# Antibody Fv swaps against a Kitasatospora GntR family transcriptional regulator

Target sequence: MAESPINPSAPEWPYEQVAALLAEEIRAGKWTAGSLFATERDLSVRFGVARKTVRAALESLRADGLIYTIPRRGTFVEEPPASKNG

Starting Fv, numbered sequentially along each chain: VH: QVQLVQSGAEVKKPGASVKVSCKASGYTFTRHYINWVRQAPGQGLEWMGWINPNDGKTNYAQKVQGRVTMTADTSTSTAYMDLRSLRSDDTAVYYCARLGYYYSGGYWVYDPVWGQGTTVTVSS VL: DIVMTQTPLSLSVTPGQPASISCKSSQSFLNDYFKRRFYWYLQKPGQPPQLLIYEASKRFSGVPDRFSGSGSGTDFTLKISRVEAEDVGIYYCMQRIGLTSTFGQGTKVEIK

In silico complex, binder last:
């Protein structure tokens, strides 16, 4: 709690702040493309926020195309699609 | 090549429904959201909502909430926008768009892809 | 609700002269995250919108360097240093706020 980067008094909602921090990490290359992304539980602990706040943040990242989820397998950092025309 | 190809123009009467299709190619359909944006004649762009093709989750703009249903068929890589109880002010060009980042060559690039648009005319 | 207000709504420019379009958000954002989710589009007649600027200031691939974007907080600006005939169309700002997207009302740019 004392070390959480999330400011509940800021004009941005907590889920927006979580999404912003994670998006910057992804775009800066902190997460390998195509690799397994952090779990909701781990992110909830890391940011000191409820799991539903993390879920909303992950929804924002999916809507931006930065991550994707495969049911029962997990959430992954996006990767380029295979090209048939090379 | 990433492409979004939409169904043809429609003419409808008030009170009817319209279903516009958007066929995606050149990428993994289930990994990216499809947005719908419309534009009435002489007016600006209006975001209508998005669908996540992976699980069917949607998020609709307030103005169309209750009248719109967005769906996706992953077997054909096709998204659909169904607008009901049409009114004359629903006359517009309807676009589908993939609005998001794309990872290529070690970099993240914002790379939106738009369909060609579908004209829907609602008149008596 | 967040409103994106563009000024001017219409602009008539002599070829070779500069143009400037303002977009103001109805809500102040201090976090750079919202700056990074700010975009400029050009819509030419009969065409879908095409991206010019993303993350408030980054030119999309193939966009000429006469286009530049800037701004933060509530105020964002698109500048064209020398307007050419191919620049005619309607310019839209767009910002993704939360899980929704909002466009400005558009600025029509014409050649005198």
């Amino acid at each position: 709690m004392a070390e959480s980067p999330i400011n509940p008094s800021a004009p941005e909602w907590p889920y927006e702040q979580v999404a912003a921090l994670l998006a910057e990490e992804i775009r800066a290359g902190k997460w390998t493309a195509g690799s397994l992304f952090a779990t909701e539980r781990d992110l909830s602990v890391r940011f000191g926020v409820a799991r539903k706040t993390v879920r909303a943040a992950l929804e924002s990242l999916r809507a931006d195309g930065l991550i994707y989820t495969i049911p029962r397998r997990g959430t992954f950092v996006e990767e380029p699609p295979a090209s048939k025309n090379g | 090549q990433v492409q979004l190809v939409q169904s043809g123009a429609e003419v409808k009467k008030p009170g009817a429904s319209v279903k516009v299709s958007c066929k995606a190619s050149g990428y993994t359909f289930t990994r990216h959201y499809i947005n719908w944006v419309r534009q009435a004649p002489g007016q600006g762009l209006e975001w209508m909502g998005w669908i996540n093709p992976n699980d069917g989750k949607t998020n609709y703009a307030q103005k169309v909430q209750g009248r719109v249903t967005m769906t996706a068929d992953t077997s054909t890589s096709t998204a659909y926008m169904d607008l009901r109880s049409l009114r004359s002010d629903d006359t517009a060009v309807y676009y589908c768009a993939r609005l998001g980042y794309y990872y290529s060559g070690g970099y993240w690039v914002y790379d939106p892809v738009w369909g060609q648009g579908t004209t829907v005319t609602v008149s008596s | 609700d967040i409103v994106m207000t563009q000024t001017p709504l219409s602009l008539s420019v002599t070829p070779g002269q500069p143009a400037s379009i303002s977009c103001k958000s109805s809500q102040s954002f201090l976090n750079d995250y919202f700056k990074r989710r700010f975009y400029w589009y050009l819509q030419k007649p009969g065409q879908p919108p095409q991206l010019l600027i993303y993350e408030a200031s980054k030119r999309f691939s193939g966009v000429p360097d006469r286009f530049s974007g800037s701004g933060s907080g509530t105020d964002f600006t698109l500048k064209i240093s020398r307007v050419e005939a191919e620049d005619v169309g309607i310019y839209y700002c767009m910002q993704r706020i939360g899980l929704t997207s909002t466009f400005g009302q558009g600025t029509k740019v014409e050649i005198k």

All structures and binding effects described here are computed predictions rather than measurements.

## 1. VH Y103N

The CDR-H3 swap VH Y103N is expected to hurt badly. Tyr103 rests against target Ala33 and Pro80, and with asparagine there the complex cannot be modelled reliably. A short polar amide probably cannot replace a broad ring on these nonpolar side chains. The starting design remains the current lead.

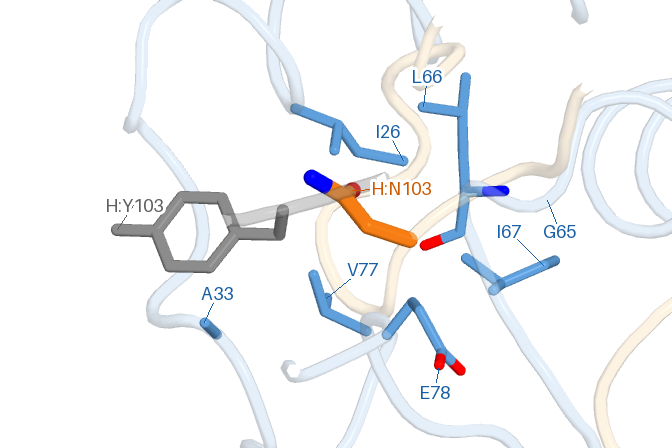
VH Y103N overlaid on the earlier pose near target Ala33, Leu66 and Val77, with the old side chain gray, the new one orange and target residues blue. In every panel, a dashed line is a polar contact in that particular model; the discussion ignores those that don't recur across predictions.

## 2. VH G26D, VH Y27H and VL Y33M

Combining VH G26D and Y27H with VL Y33M gives a much poorer predicted binder. In the current lead, VH Tyr27 lies against target Pro81, VH Gly26 grazes that proline, and VL Tyr33 covers target Ala20. The variant has no dependable pose. Replacing two tyrosines on nonpolar spots may be the cause, but the swaps cannot be judged separately.

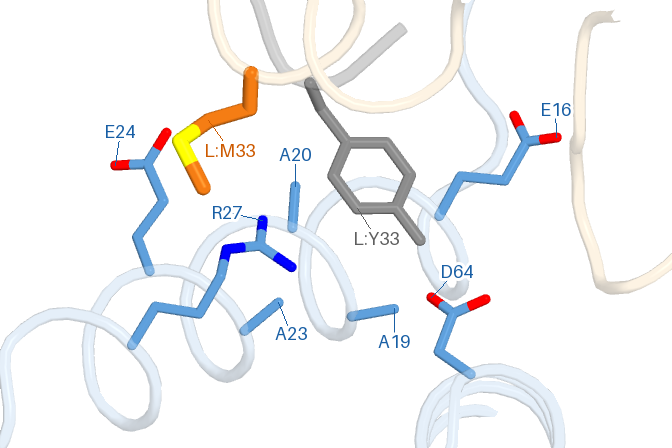
VL Y33M overlaid on the earlier pose, near target Ala19, Ala20 and Glu24.

## 3. VH Y101R, VL F29L and VL G98F

With VH Y101R, VL F29L and VL G98F, predicted affinity decreases sharply. VH Tyr101 normally sits against target Arg27 and Leu66, its backbone hydrogen-bonded to that of target Asp64. The VL Gly98 backbone bonds to target Glu16, while VL Phe29 only brushes target Glu12.

No trustworthy pose emerges. The new arginine might repel target Arg27, and phenylalanine might crowd the glycine site.

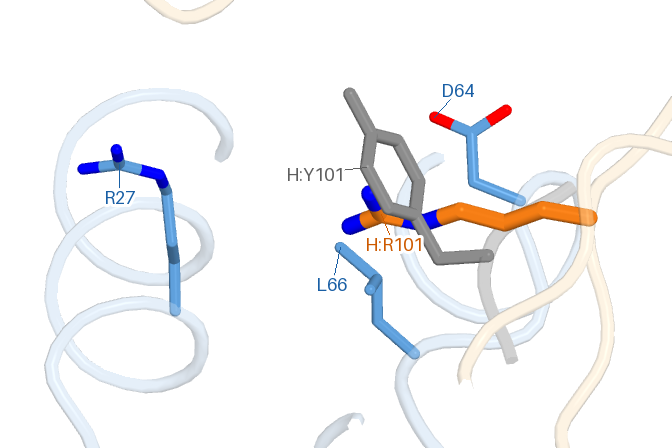
VH Y101R with target Arg27, Asp64 and Leu66.

## 4. VH N54D, VL F29L and VL R96D

The variant carrying VH N54D, VL F29L and VL R96D is a far poorer predicted binder. In the current lead, VL Arg96 forms a salt bridge with target Asp64, touches Ala63 and hydrogen-bonds to the Ser60 backbone. VH Asn54 bonds to the backbone of target Thr69. Reversing the charge opposite Asp64 is a plausible culprit, although three swaps and an uncertain pose leave that unproven.

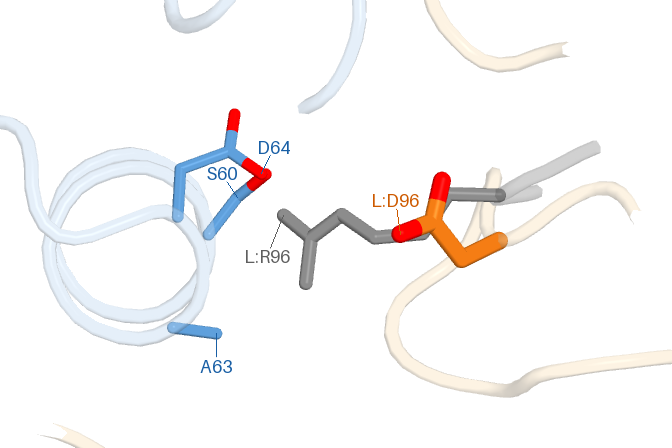
VL R96D with target Ser60, Ala63 and Asp64.

## 5. VL L99N

VL L99N in CDR-L3 leaves predicted affinity about the same and is not kept. Leucine lies against target Glu59 and Ser60, whereas asparagine only skims those two and Tyr15. The salt bridge from VH Arg31 to target Glu79 also disappears, as does the packing of VL Asn31 on target Glu12. These contacts appear to be dispensable here.

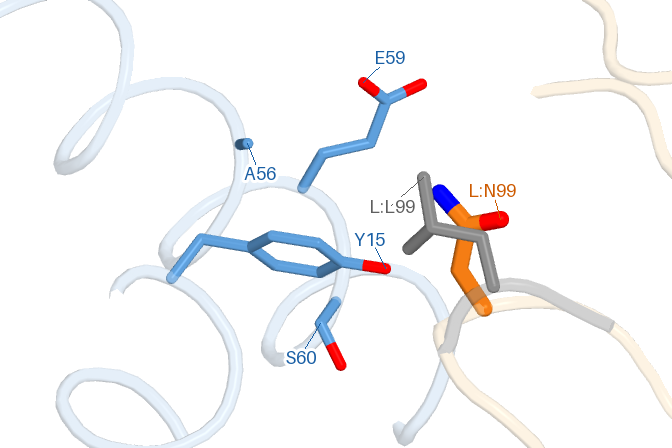
VL L99N with target Tyr15, Ala56, Glu59 and Ser60.

## 6. VH T28I, VH Y101R and VL F34L

Together, VH T28I, VH Y101R and VL F34L are expected to hurt severely. Beforehand, VH Thr28 has no stable target contact and VL Phe34 leans on target Glu12. The variant cannot be placed with confidence. Arginine again replaces the VH Tyr101 ring beside target Arg27, which adds suspicion without isolating that swap.

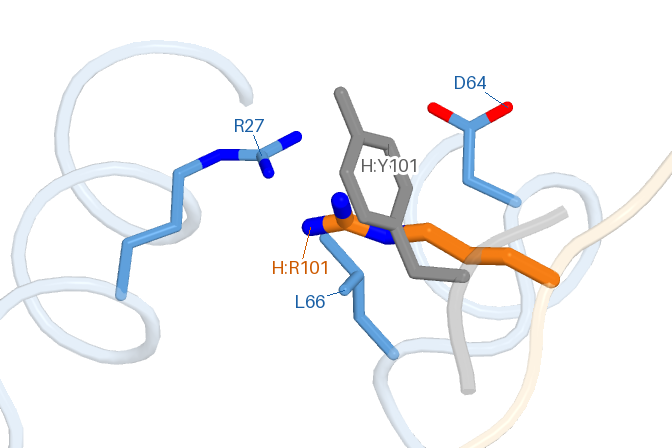
VH Y101R beside target Arg27, Asp64 and Leu66.

## 7. VH Y27G

Predicted affinity decreases steeply with VH Y27G alone. The swap removes the CDR-H1 ring that meets target Pro81, and no reliable pose remains. Aromatic rings pair well with proline, so lost packing is a reasonable explanation, though glycine could also loosen the loop.

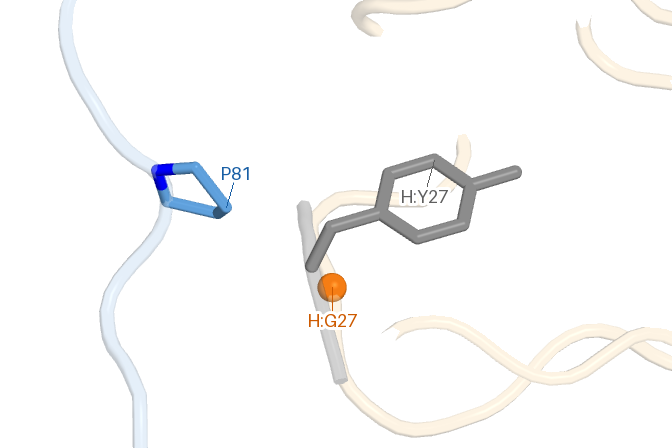
VH Y27G with target Pro81.

## 8. VH Y33D, VH W108K and VL R96I

VH Y33D, VH W108K and VL R96I produce a much poorer predicted binder. VH Tyr33 had hydrogen-bonded to target Glu59 and also contacted Arg62 and Ala63. VH Trp108 had covered target Ile26, Arg27, Leu66, Val77 and Glu78.

The new pose is unresolved, but each swap looks risky. They put an acid near Glu59, bring a charge to a partly hydrophobic patch and remove a salt bridge to target Asp64.

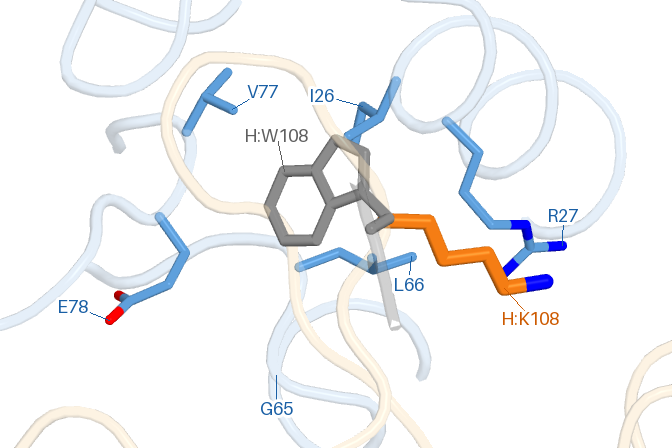
VH W108K overlaid on the earlier pose, near target Ile26, Arg27, Leu66 and Val77.

## 9. VH Y33H, VH Y101K and VL L99Y

Predicted affinity decreases greatly with VH Y33H, VH Y101K and VL L99Y. No convincing pose is found. Two swaps alter residues resting on target Glu59, and lysine brings a positive charge toward target Arg27. All three variants with a cation at VH 101 fare badly, though always alongside other swaps.

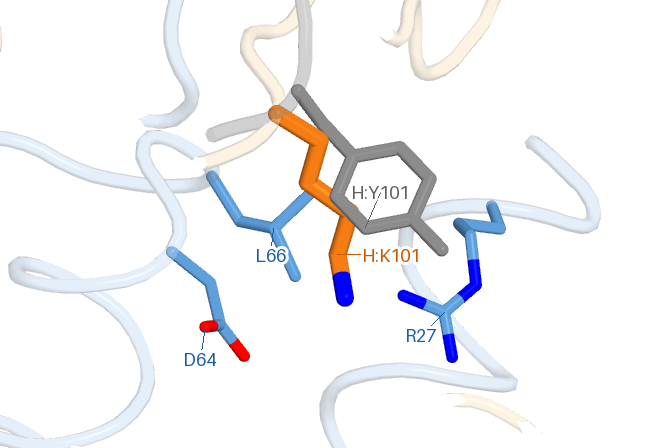
VH Y101K overlaid on the earlier pose, with target Arg27, Asp64 and Leu66.

## 10. VH G26Q, VH W108Y and VL K35L

The combination of VH G26Q, VH W108Y and VL K35L is expected to help, and it becomes the current lead. VH Tyr108 keeps tryptophan's packing against target Ile26, Arg27, Leu66 and Glu78, but loses Val77. Its hydrogen bond goes to the backbone of Glu78 instead of Ile26. VH Tyr103 also gains contact with target Glu79.

Neither VH Gln26 nor VL Leu35 touches the target consistently. That makes Tyr108 the obvious candidate, but indirect effects from the other two cannot be excluded.

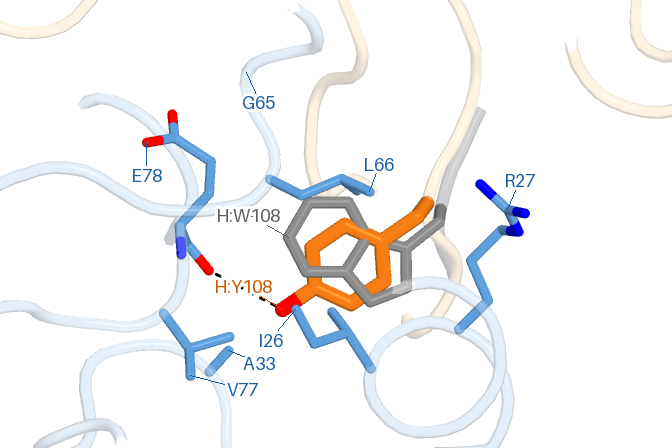
VH W108Y with target Ile26, Arg27, Leu66, Val77 and Glu78.

## 11. VH K57R, VH Y103H and VH Y108F

Adding VH K57R, Y103H and Y108F makes a far poorer predicted binder. In the current lead, VH Lys57 forms a salt bridge with target Glu59, and VH Tyr103 spans target Ala33, Glu79 and Pro80. Phenylalanine at VH 108 lacks the hydroxyl for bonding to the target Glu78 backbone, histidine offers a smaller ring, and arginine changes the shape of the charged group. Without a credible pose, any of these could be responsible.

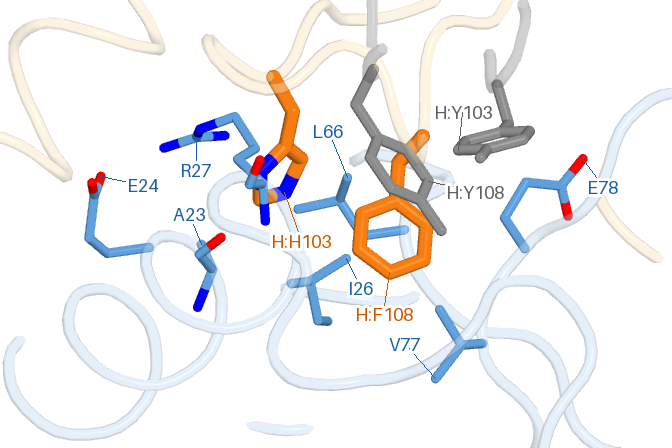
VH Y108F and Y103H overlaid on the earlier pose, near target Ile26, Arg27, Leu66 and Glu78.

## 12. VH R31K

The conservative CDR-H1 swap VH R31K is expected to hurt, so it is dropped. Both side chains lie against target Tyr68 and pair with Glu79, but only arginine also hydrogen-bonds to Tyr68. This suggests that the flat guanidinium group contributes more than charge.

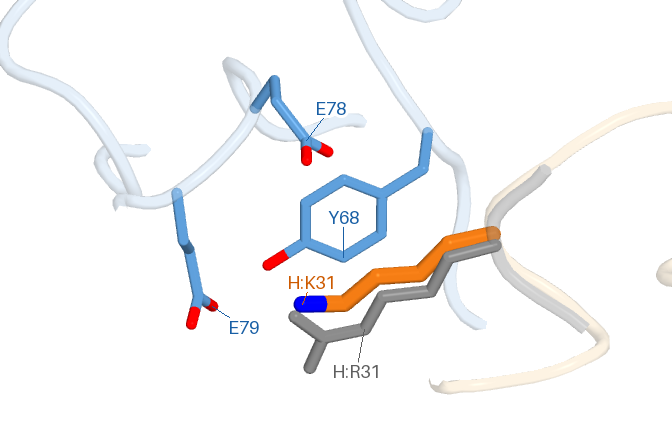
VH R31K with target Tyr68, Glu78 and Glu79.

## 13. VH H32R

Predicted affinity increases with VH H32R, which joins the current lead. Histidine's hydrogen bond to target Glu78 becomes a salt bridge, and VH Asn54 gains packing against target Pro71. A long, reliably positive side chain probably suits this acidic stretch better than a mostly neutral histidine.

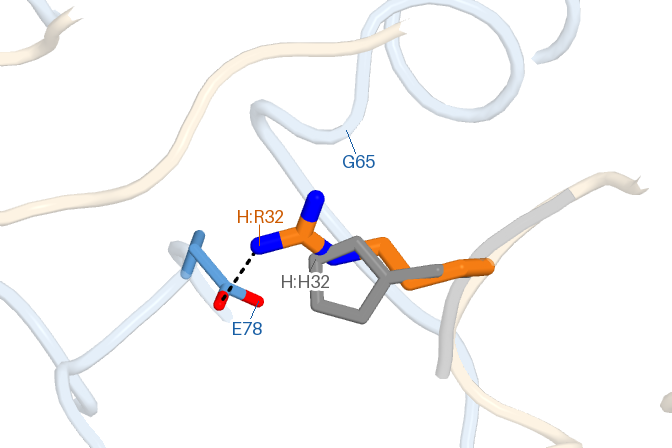
VH H32R with target Gly65 and Glu78.

## 14. VH G100N

VH G100N in CDR-H3 makes essentially no difference to predicted affinity, and glycine stays. Glycine grazes target Asp64, and asparagine adds only a light touch on Gly65. Elsewhere, VH Arg31 gains a salt bridge to target Glu78, while VL Gln27 and Gly98 gain hydrogen bonds to target Pro11 and Ser60, respectively. Extra contacts need not mean a better predicted binder.

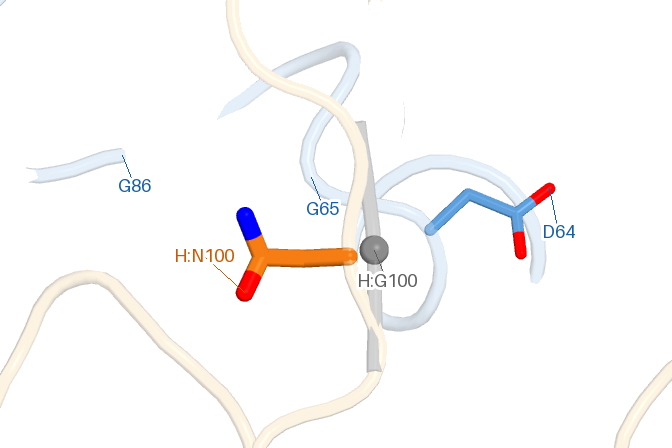
VH G100N with target Asp64, Gly65 and Gly86.

## 15. VH Y102Q

VH Y102Q gives a better predicted binder and is carried forward. The CDR-H3 tyrosine only brushes target Pro81, while glutamine lightly touches the stretch from Glu78 to Pro81. A flexible amide may suit this partly acidic edge, but such faint contacts do not clearly explain the gain.

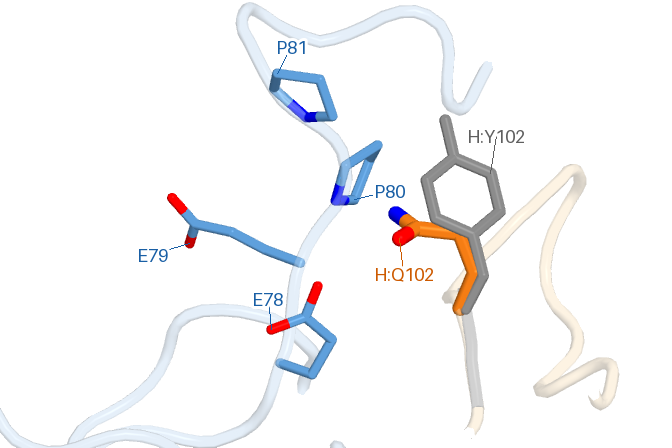
VH Y102Q with target Glu78, Glu79, Pro80 and Pro81.

## 16. VH L99D

With VH L99D, predicted affinity decreases sharply, and the current lead stands. Leucine and aspartate both scarcely reach target Ala63, so direct contacts do not account for the drop. The leucine may support CDR-H3 from within, or an acid may be unwelcome near this acidic target surface.

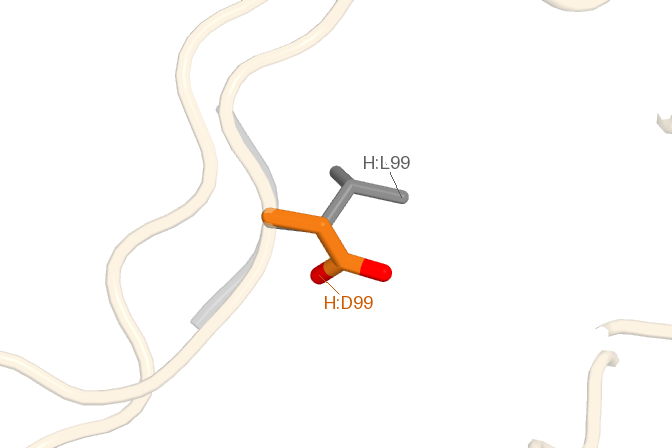
VH L99D, with no target residue close enough to be drawn.

## The final design and what the target wants

The best design is variant 15, a far better predicted binder than the start, with a confidently modelled interface. It carries VH G26Q, H32R, Y102Q and W108Y, plus VL K35L.

Final sequence: VH: QVQLVQSGAEVKKPGASVKVSCKASQYTFTRRYINWVRQAPGQGLEWMGWINPNDGKTNYAQKVQGRVTMTADTSTSTAYMDLRSLRSDDTAVYYCARLGYQYSGGYYVYDPVWGQGTTVTVSS VL: DIVMTQTPLSLSVTPGQPASISCKSSQSFLNDYFLRRFYWYLQKPGQPPQLLIYEASKRFSGVPDRFSGSGSGTDFTLKISRVEAEDVGIYYCMQRIGLTSTFGQGTKVEIK

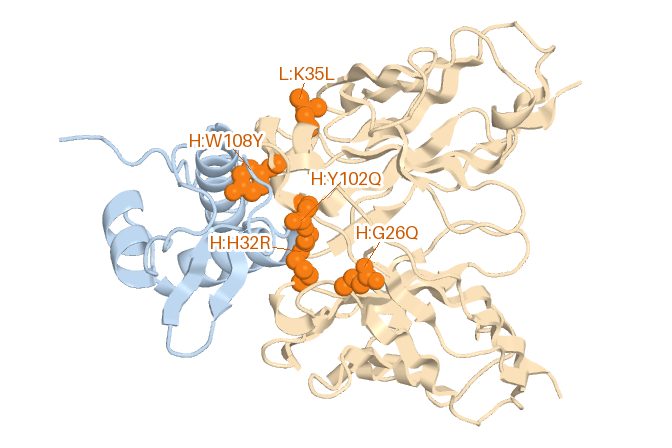
The whole final complex, with the target pale blue, the binder pale orange and side chains that differ from the start as orange spheres.

The predictions favor positive side chains facing the target's acids. Arginine at VH 32, opposite Glu78, has the most direct support. The final model also pairs VH Lys57 with target Glu59, VL Arg37 and Arg96 with target Asp64, and VL Arg36 with target Glu24. At VH 31, beside target Tyr68, arginine is preferred to lysine.

They also favor tyrosines on the target's nonpolar patches: VH 103 on Ala33 and Pro80, VH 101 on Leu66, VH 33 around Ala63, and VH 108 on Ile26 and Leu66, within hydrogen-bonding reach of the Glu78 backbone. Of these, only position 103 is tested alone. VH Tyr27 is worth keeping too, whereas VH 102 does better with glutamine, and VL 99 tolerates asparagine.

The swaps to avoid are those that strip the ring from VH 27 or 103, or put aspartate at VH 99. On the weaker evidence of combined swaps, the predictions also disfavor a cation at VH 101 and the loss of VL Arg96.